Client: The target is the phospholipid transport system transporter-binding protein from Alteromonadaceae.

Target sequence: MSERTLITLSGALDRQSLTKDWWSQLSSSDKQSYRQAGACTFDFAKVERVDSAGLAWTINAIRDGRAQGIKITLCNLPEKMLKLAKISEIDALLPVQNATPSQ

Starting nanobody, numbered sequentially along the chain: EVQLVESGGGLVQPGRSLTLSCAASGFTVSNSLMGWYRQAPGKQRELVALILGGKTYYADSVKGRFTISRDNAKNSIYLQMNSLRPEDTALYYCAKDATDDDGTIDLDETYWGQGTQVTVSS

Computed backbone of the complex, before any changes:
């Protein structure tokens, strides 16, 4: 498993911190690495604050990844971020991993 | 200081209704992501309903039976629970997620009430 298949997010996912979409800010070599892997995981364990811009950024990353043949999954999604998605009626678009795998 | 005080719980027969109230102080409910949660014995706490601004969310298990509402003048939120079932038996909590003035949610802070018991039994 390539170390580039896990993307650790940290700090604030908000309007002030998120100036470009995930795919748009990647170098050409990173883009090629993710396309070759065909999958990656966003890890939210170190995220401390979130707003609606952070949610939109995440949704855009998932859509951009899919268009490139990259399956994105989310782990350690903050409960409050899931609440924002639910009240916005877009939680079904979030490919979250189970917090407590049965296996 | 932030305080949330739930009331309105009780013992009721299946099919009956209850209204839960959550009186808030130390913040304004109109600008807050507020919710009702419940915890049955031996189970994890689960989300029941959310309200933020003009938007609401309901868990699938309560849709069509429960209604969350807000009264800004009384700085309170409510949960109208109709057609109650035995599986609705739980300790019900009011909660507030911390936000700054621009709507950014602080993931480290949630304020909880002490809860009000709802028991649905013959």
């Amino acid at each position: 498993m390539s170390e580039r298949t896990l993307i650790t997010l940290s700090g604030a996912l908000d309007r002030q911190s998120l100036t470009k979409d995930w795919w748009s800010q990647l170098s050409s070599s990173d883009k090629q690495s993710y396309r070759q892997a065909g999958a990656c995981t966003f890890d939210f364990a170190k995220v401390e604050r979130v707003d609606s811009a952070g949610l939109a950024w995440t949704i855009n990353a998932i859509r951009d990844g899919r268009a490139q043949g990259i399956k994105i999954t989310l782990c350690n999604l903050p409960e409050k971020m899931l609440k924002l998605a639910k009240i916005s009626e877009i939680d079904a678009l979030l490919p979250v991993q189970n917090a407590t795998p049965s296996q | 200081e932030v305080q949330l005080v739930e009331s309105g719980g009780g013992l009721v027969q299946p099919g009956r209704s209850l209204t839960l109230s959550c009186a808030a102080s130390g913040f304004t409910v109109s600008n807050s992501l507020m919710g009702w949660y419940r915890q049955a014995p031996g189970k994890q706490r689960e989300l029941v309903a959310l309200i933020l601004g003009g938007k609401t969310y309901y868990a699938d298990s309560v849709k069509g039976r429960f209604t969350i509402s807000r009264d800004n003048a009384k700085n309170s939120i409510y949960l109208q629970m109709n057609s109650l079932r035995p599986e609705d038996t739980a300790l019900y909590y009011c909660a507030k997620d911390a936000t700054d003035d621009d709507g950014t949610i602080d993931l480290d802070e949630t304020y909880w009430g002490q809860g009000t018991q709802v028991t649905v039994s013959s």

Consultant: Every structure and binding verdict here comes from prediction, not measurement.

Client: The first design mutates binder Tyr57 to Arg and Asp100 to Gly. Tyr57, in CDR2, rests against target Lys86 and Ile87, while Asp100, in CDR3, has no steady contact. Is this an improvement?

Consultant: No, it's predicted to be a large step backward. No reliable bound arrangement emerges. Losing the aromatic ring may matter, but this pair alone can't apportion the blame.

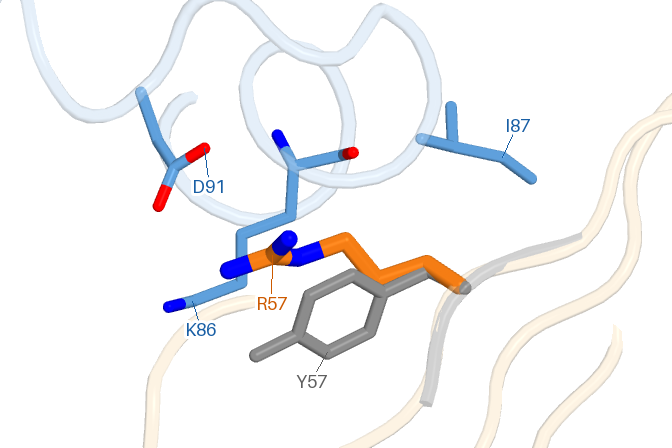
Tyr57 to Arg, overlaid on the earlier pose, with the old side chain gray, the new one orange, and target Lys86, Ile87 and Asp91 blue. The close-ups each come from a single predicted structure, whose polar contacts are dashed; only those that persist from model to model count as bonds in the text.

Client: Binder Thr104, in CDR3, touches target Asp51. My colleague thinks Thr104 to Gly binds more poorly. Is that true?

Consultant: Yes, the prediction sides with your colleague, and the binder's placement becomes uncertain. Glycine removes the contacting side chain and probably loosens the loop.

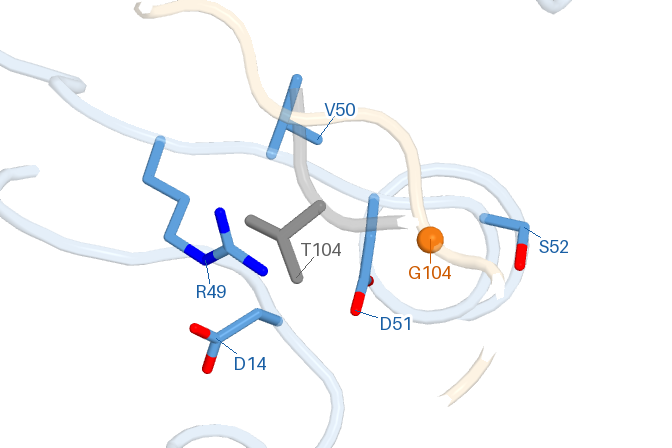
Thr104 to Gly, with target Asp14, Arg49, Val50 and Asp51.

Client: Binder Leu52, in CDR2, grazes target Ile87. Up, down or flat: how does Leu52 to Lys affect binding?

Consultant: Down, as modelled, with no dependable pose. A charged group may be unwelcome beside that hydrophobic isoleucine.

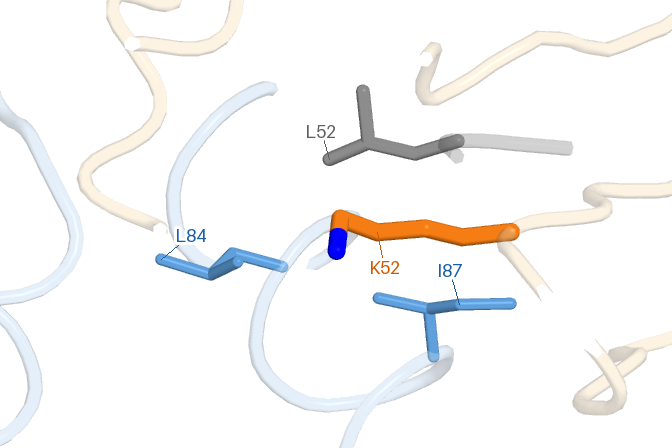
Leu52 to Lys, with target Leu84 and Ile87.

Client: Assess whether Tyr57 to Arg alone, replacing the ring against target Lys86 and Ile87, damages binding.

Consultant: It does; predicted binding suffers. The new contacts are uncertain, but arginine likely fits less well and brings positive charge near a lysine. The loss is milder than in the double mutant, suggesting Asp100 to Gly adds harm there.

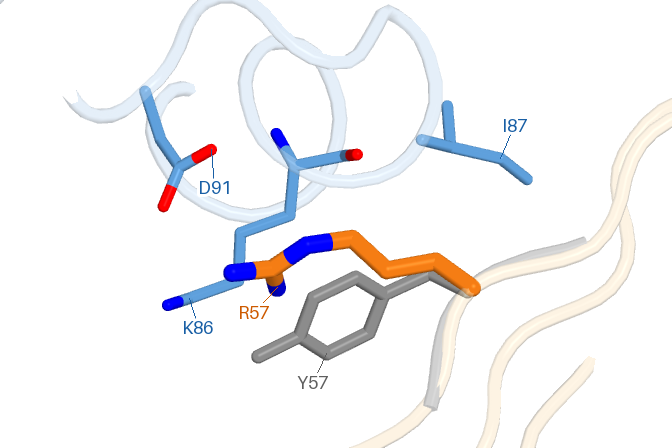
Tyr57 to Arg, overlaid on the earlier pose, with target Lys86, Ile87 and Asp91.

Client: Is Tyr57 to Gln, at that same contact, an improvement over the starting design?

Consultant: No, computed binding falls sharply, and no clear pose forms. Glutamine is neutral, so repulsion can't explain both replacements. The likelier common cause is losing the ring's broad packing surface.

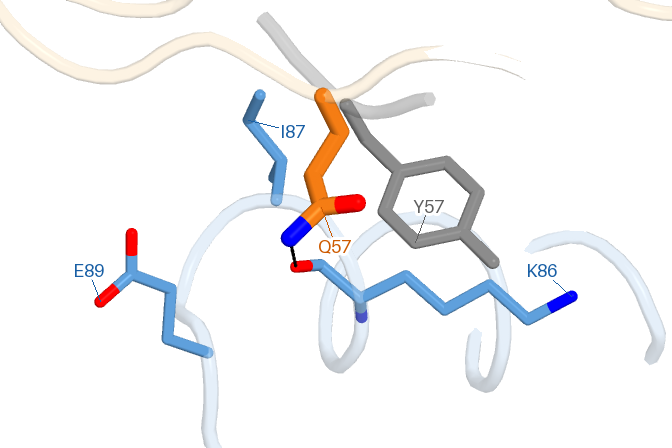
Tyr57 to Gln, with target Lys86, Ile87 and Glu89.

Client: Binder Ile105, in CDR3, lies against target Leu84. My colleague expects Ile105 to Gln to weaken binding. Do you agree?

Consultant: Yes, it's predicted to be far weaker. The complex is too uncertain to read, but a polar amide is probably a poor partner for leucine.

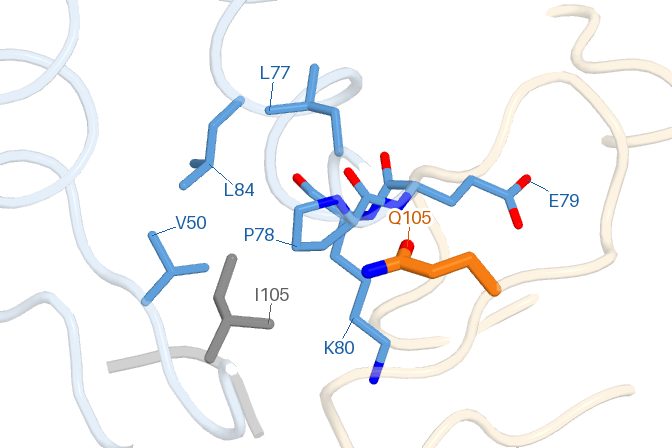
Ile105 to Gln, overlaid on the earlier pose, with target Val50, Pro78, Lys80 and Leu84.

Client: Binder Glu109, in CDR3, hydrogen-bonds through its backbone to target Lys80. Up, down or flat for Glu109 to Val?

Consultant: Up, in the prediction, making this the current lead. The backbone bond survives. Binder Asp97 gains a salt bridge to target Lys80 and binder Thr104 meets target Val50, though binder Tyr37 stops packing against target Lys83. Valine may help indirectly by settling the loop.

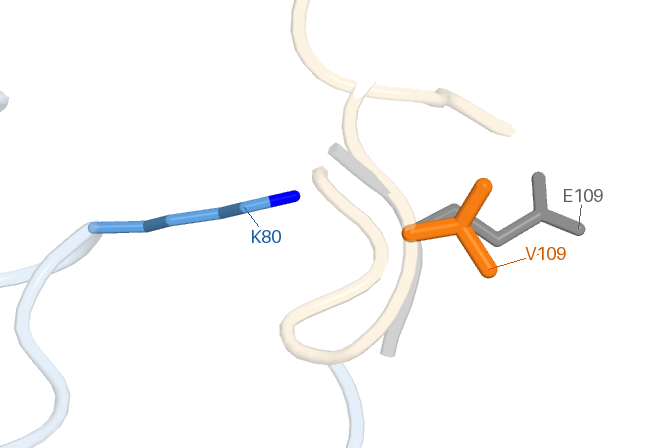
Glu109 to Val, with target Lys80.

Client: With Val109 carried forward, assess whether Ile51 to Trp damages binding. This CDR2 residue only brushes target Ile87.

Consultant: It does; modelled binding suffers badly, with no convincing pose. So slight a contact hardly explains that. Tryptophan's bulk may distort CDR2.

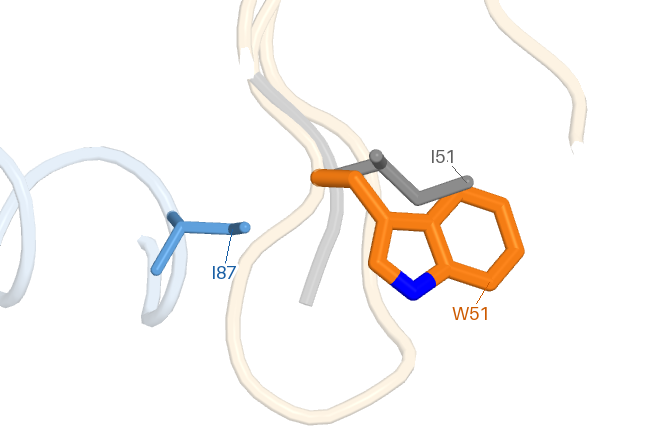
Ile51 to Trp, overlaid on the earlier pose, with target Ile87.

Client: In the current lead, binder Asp97 forms salt bridges from CDR3 to target Lys80 and Lys83. Binder Ile105 sits against target Val50 and Lys80, pairing backbones with that valine. Is Asp97 to Gly with Ile105 to Leu an improvement?

Consultant: No, it's a major predicted setback, and the binder can't be placed reliably. Glycine can't form those bridges, and leucine changes the packing shape. Either could be responsible.

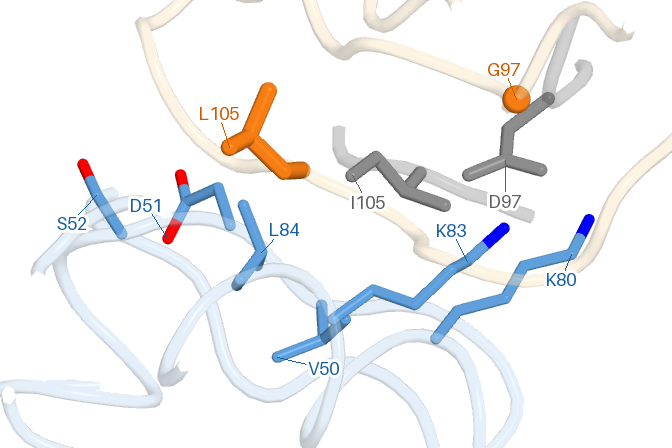
Asp97 to Gly and Ile105 to Leu, overlaid on the earlier pose, with target Val50, Lys80, Lys83 and Leu84.

Client: Binder Lys55, in CDR2, leans on target Ile87. Is my colleague right that Lys55 to Ile binds more poorly?

Consultant: Yes, much more poorly by prediction, with no trustworthy pose. Hydrophobicity alone seems insufficient. Lysine's long, flexible chain may reach where a short, branched one cannot.

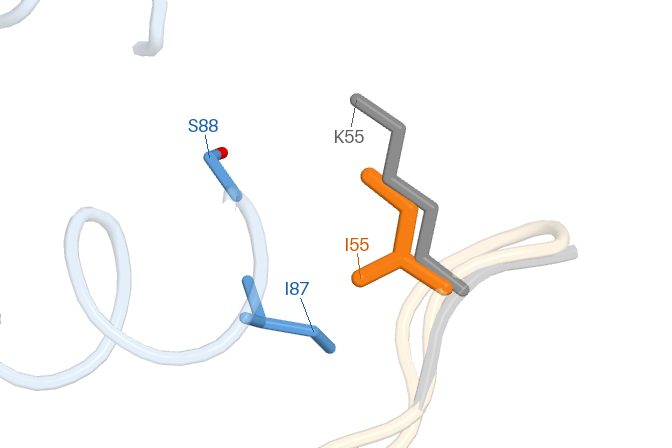
Lys55 to Ile, overlaid on the earlier pose, with target Ile87 and Ser88.

Client: Binder Val29, in CDR1, makes no lasting target contact. Up, down or flat for Val29 to Leu?

Consultant: Up, as computed, so Leu29 joins Val109 in the current lead. Leucine makes no steady contact either, but binder Leu33 now rests on target Ile87. Altered packing within the nanobody may position CDR1 better.

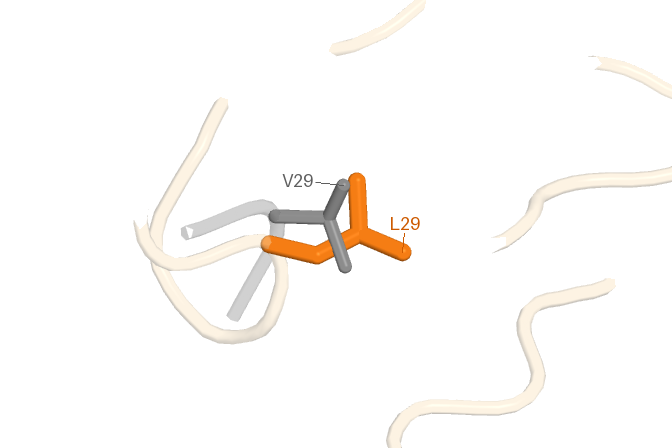
Val29 to Leu, with no target residue close enough to draw.

Client: Assess whether Lys55 to Asn with Val109 to Gln damages binding. The old residues supply the packing against target Ile87 and the backbone bond to target Lys80, respectively.

Consultant: It does; expected binding drops steeply, leaving the contacts unresolved. Asparagine may lack reach, and glutamine may undo valine's benefit, but their effects can't be separated.

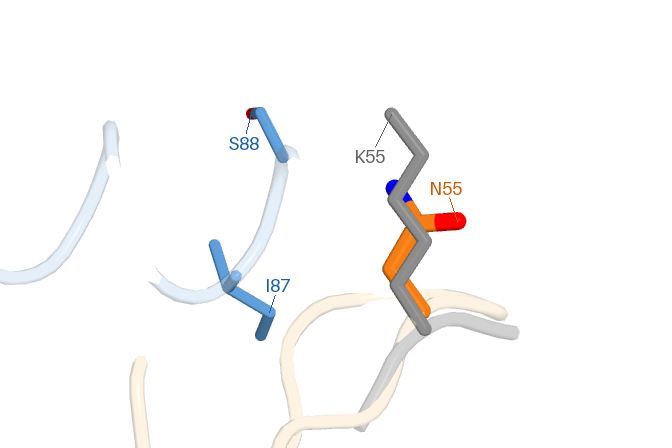
Lys55 to Asn, with target Ile87 and Ser88.

Client: Is Lys55 to Arg, again at the contact with target Ile87, an improvement over the current lead?

Consultant: No, it's predicted to be on par, so lysine stays. Arginine keeps that contact, which fits a preference for a long, positively charged side chain.

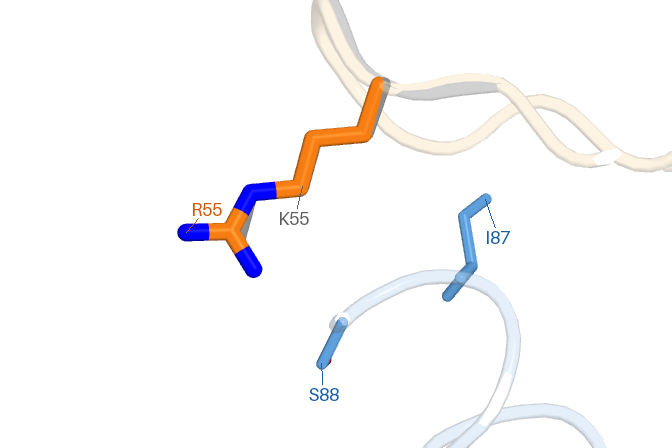
Lys55 to Arg, with target Ile87 and Ser88.

Client: My colleague suspects that Val109 to Ile, at the backbone bond to target Lys80, weakens binding. What's your opinion?

Consultant: Modelled binding is comparable, and valine stays. The bond persists, although binder Leu33 loses contact with target Ile87 and binder Thr104 with target Asp14. Both branched hydrophobic residues probably support a similar loop shape.

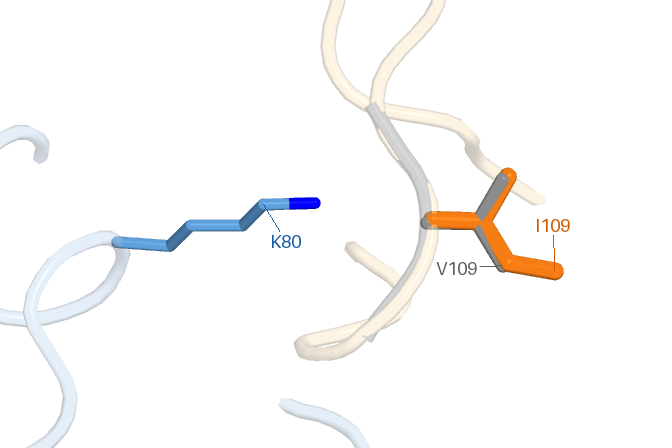
Val109 to Ile, with target Lys80.

Client: Binder Thr104 touches target Asp14, Arg49, Val50 and Asp51, while binder Ile105 contacts target Val50 and Lys80. Up, down or flat for Thr104 to Tyr with Ile105 to Tyr?

Consultant: Far down, by prediction. Binder Tyr104 hydrogen-bonds to target Asp14 but leaves target Val50. Binder Tyr105 keeps the backbone pairing with that valine but shifts its packing to target Leu84. Binder Leu33 also loses target Ile87, and binder Asp102 its bond to target Gln16. Together, the rings may be too bulky for the loop to seat well.

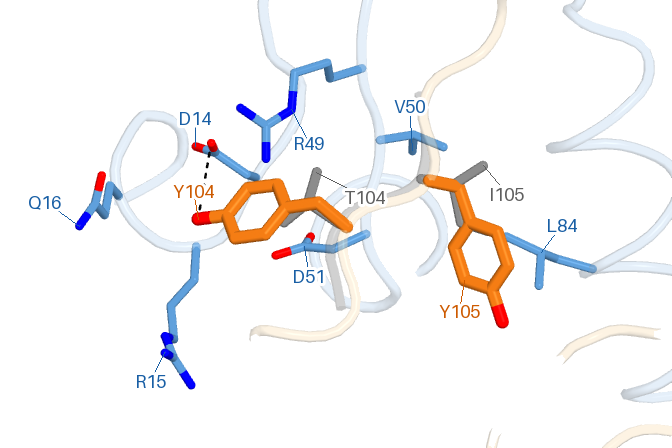
Thr104 to Tyr and Ile105 to Tyr, with target Asp14, Arg49, Val50, Asp51 and Leu84.

Client: Assess whether Asp97 to Glu damages binding, given the aspartate's bridges to target Lys80 and Lys83.

Consultant: It does; computed binding suffers greatly. Both bridges remain, and binder Tyr37 regains packing against target Lys83. However, binder Leu33, Asp102 and Thr104 lose target Ile87, Gln16 and Asp14, respectively. Accommodating the extra carbon may displace the rest of the interface.

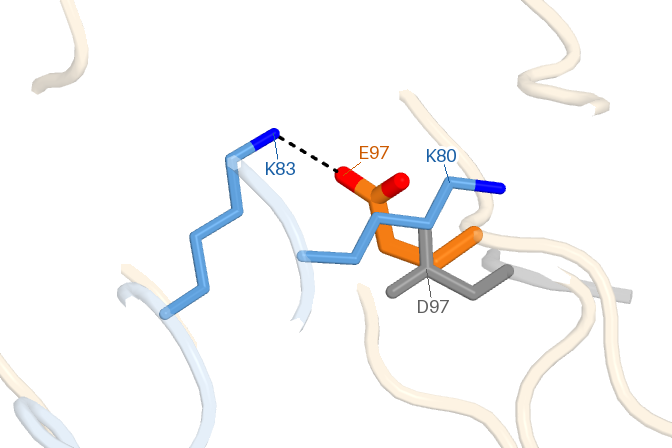
Asp97 to Glu, with target Lys80 and Lys83.

Client: Is Asp97 to Gln, beside those same target lysines, an improvement?

Consultant: No, it's a large predicted step backward, without a settled pose. Glutamine is longer and uncharged, so it probably offers neither aspartate's fit nor its attraction.

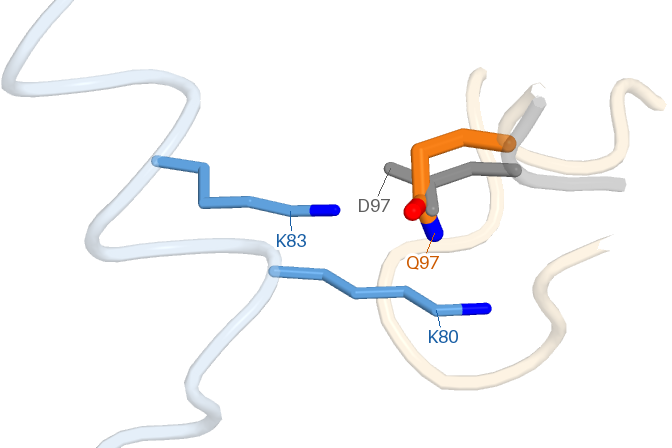
Asp97 to Gln, overlaid on the earlier pose, with target Lys80 and Lys83.

Client: In CDR3, binder Asp102 hydrogen-bonds to target Gln16, and binder Asp108 skims target Lys80. My colleague thinks Asp102 to Tyr with Asp108 to Asn binds more poorly. Is that so?

Consultant: No, it's predicted to bind more strongly, and both mutations enter the current lead. Binder Tyr102 makes a backbone hydrogen bond with target Arg15, while binder Asn108 lightly touches target Glu48 and Lys80. Removing negative charges may ease repulsion within this acidic loop or with the target's glutamate. Neither mutation can be credited alone.

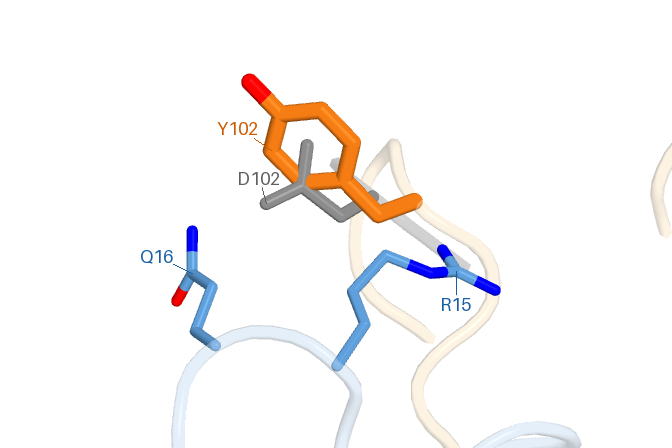
Asp102 to Tyr, with target Arg15 and Gln16.

Client: On this new lead, is it up, down or flat for Ile51 to Trp, at the position that earlier just brushes target Ile87?

Consultant: Steeply down in the prediction, again with no credible pose. The repeat suggests that crowding around CDR2 persists despite the changes elsewhere.

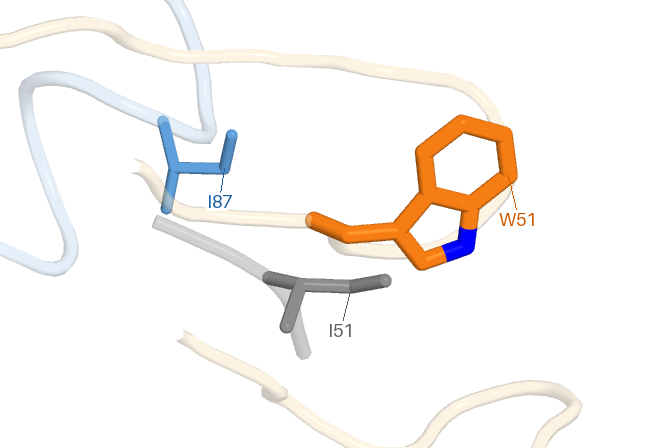
Ile51 to Trp, with target Ile87.

Client: Which design comes out best overall?

Consultant: The one carrying Val29 to Leu, Asp102 to Tyr, Asp108 to Asn and Glu109 to Val. Its predicted binding is far better than the starting design's, and its interface is modelled with confidence.

Final sequence: EVQLVESGGGLVQPGRSLTLSCAASGFTLSNSLMGWYRQAPGKQRELVALILGGKTYYADSVKGRFTISRDNAKNSIYLQMNSLRPEDTALYYCAKDATDDYGTIDLNVTYWGQGTQVTVSS

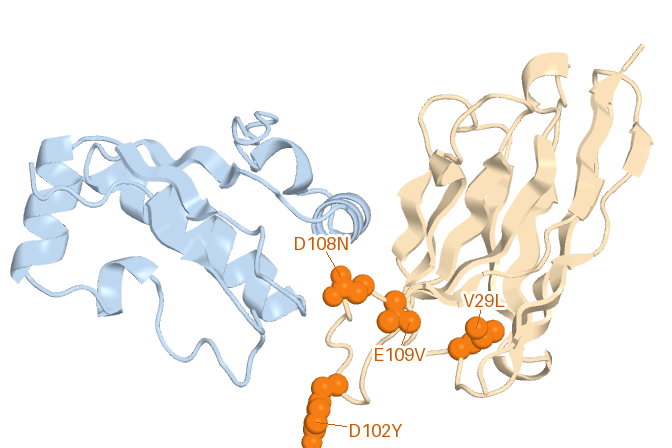
The whole final complex, with the target pale blue, the binder pale orange and side chains that differ from the start as orange spheres.

Client: What does this target want from a binder?

Consultant: Along the target's helix, the predictions favor a short acid, binder Asp97, bridging target Lys80 and Lys83, with binder Thr110 and Tyr37 adding hydrogen bonds to those lysines. They favor aromatic Tyr57 on the binder against target Lys86 and Ile87, with binder Leu52 and a long lysine or arginine at 55 also meeting that isoleucine.

On the target's loops, they favor compact Thr104 and hydrophobic Ile105 in the binder's CDR3, gathered around target Val50. Binder Leu107, never varied, packs broadly nearby and pairs backbones with target Glu48. The predicted gains come from around these anchors: valine or isoleucine at binder position 109, leucine at 29, and Tyr102 together with Asn108.

The predictions argue against losing the binder's ring at 57, lengthening the residue at 97 even with its charge intact, or shortening the one at 55. They also disfavor tryptophan at 51, lysine at 52, glycine at 104, glutamine at 105, and paired tyrosines at 104 and 105.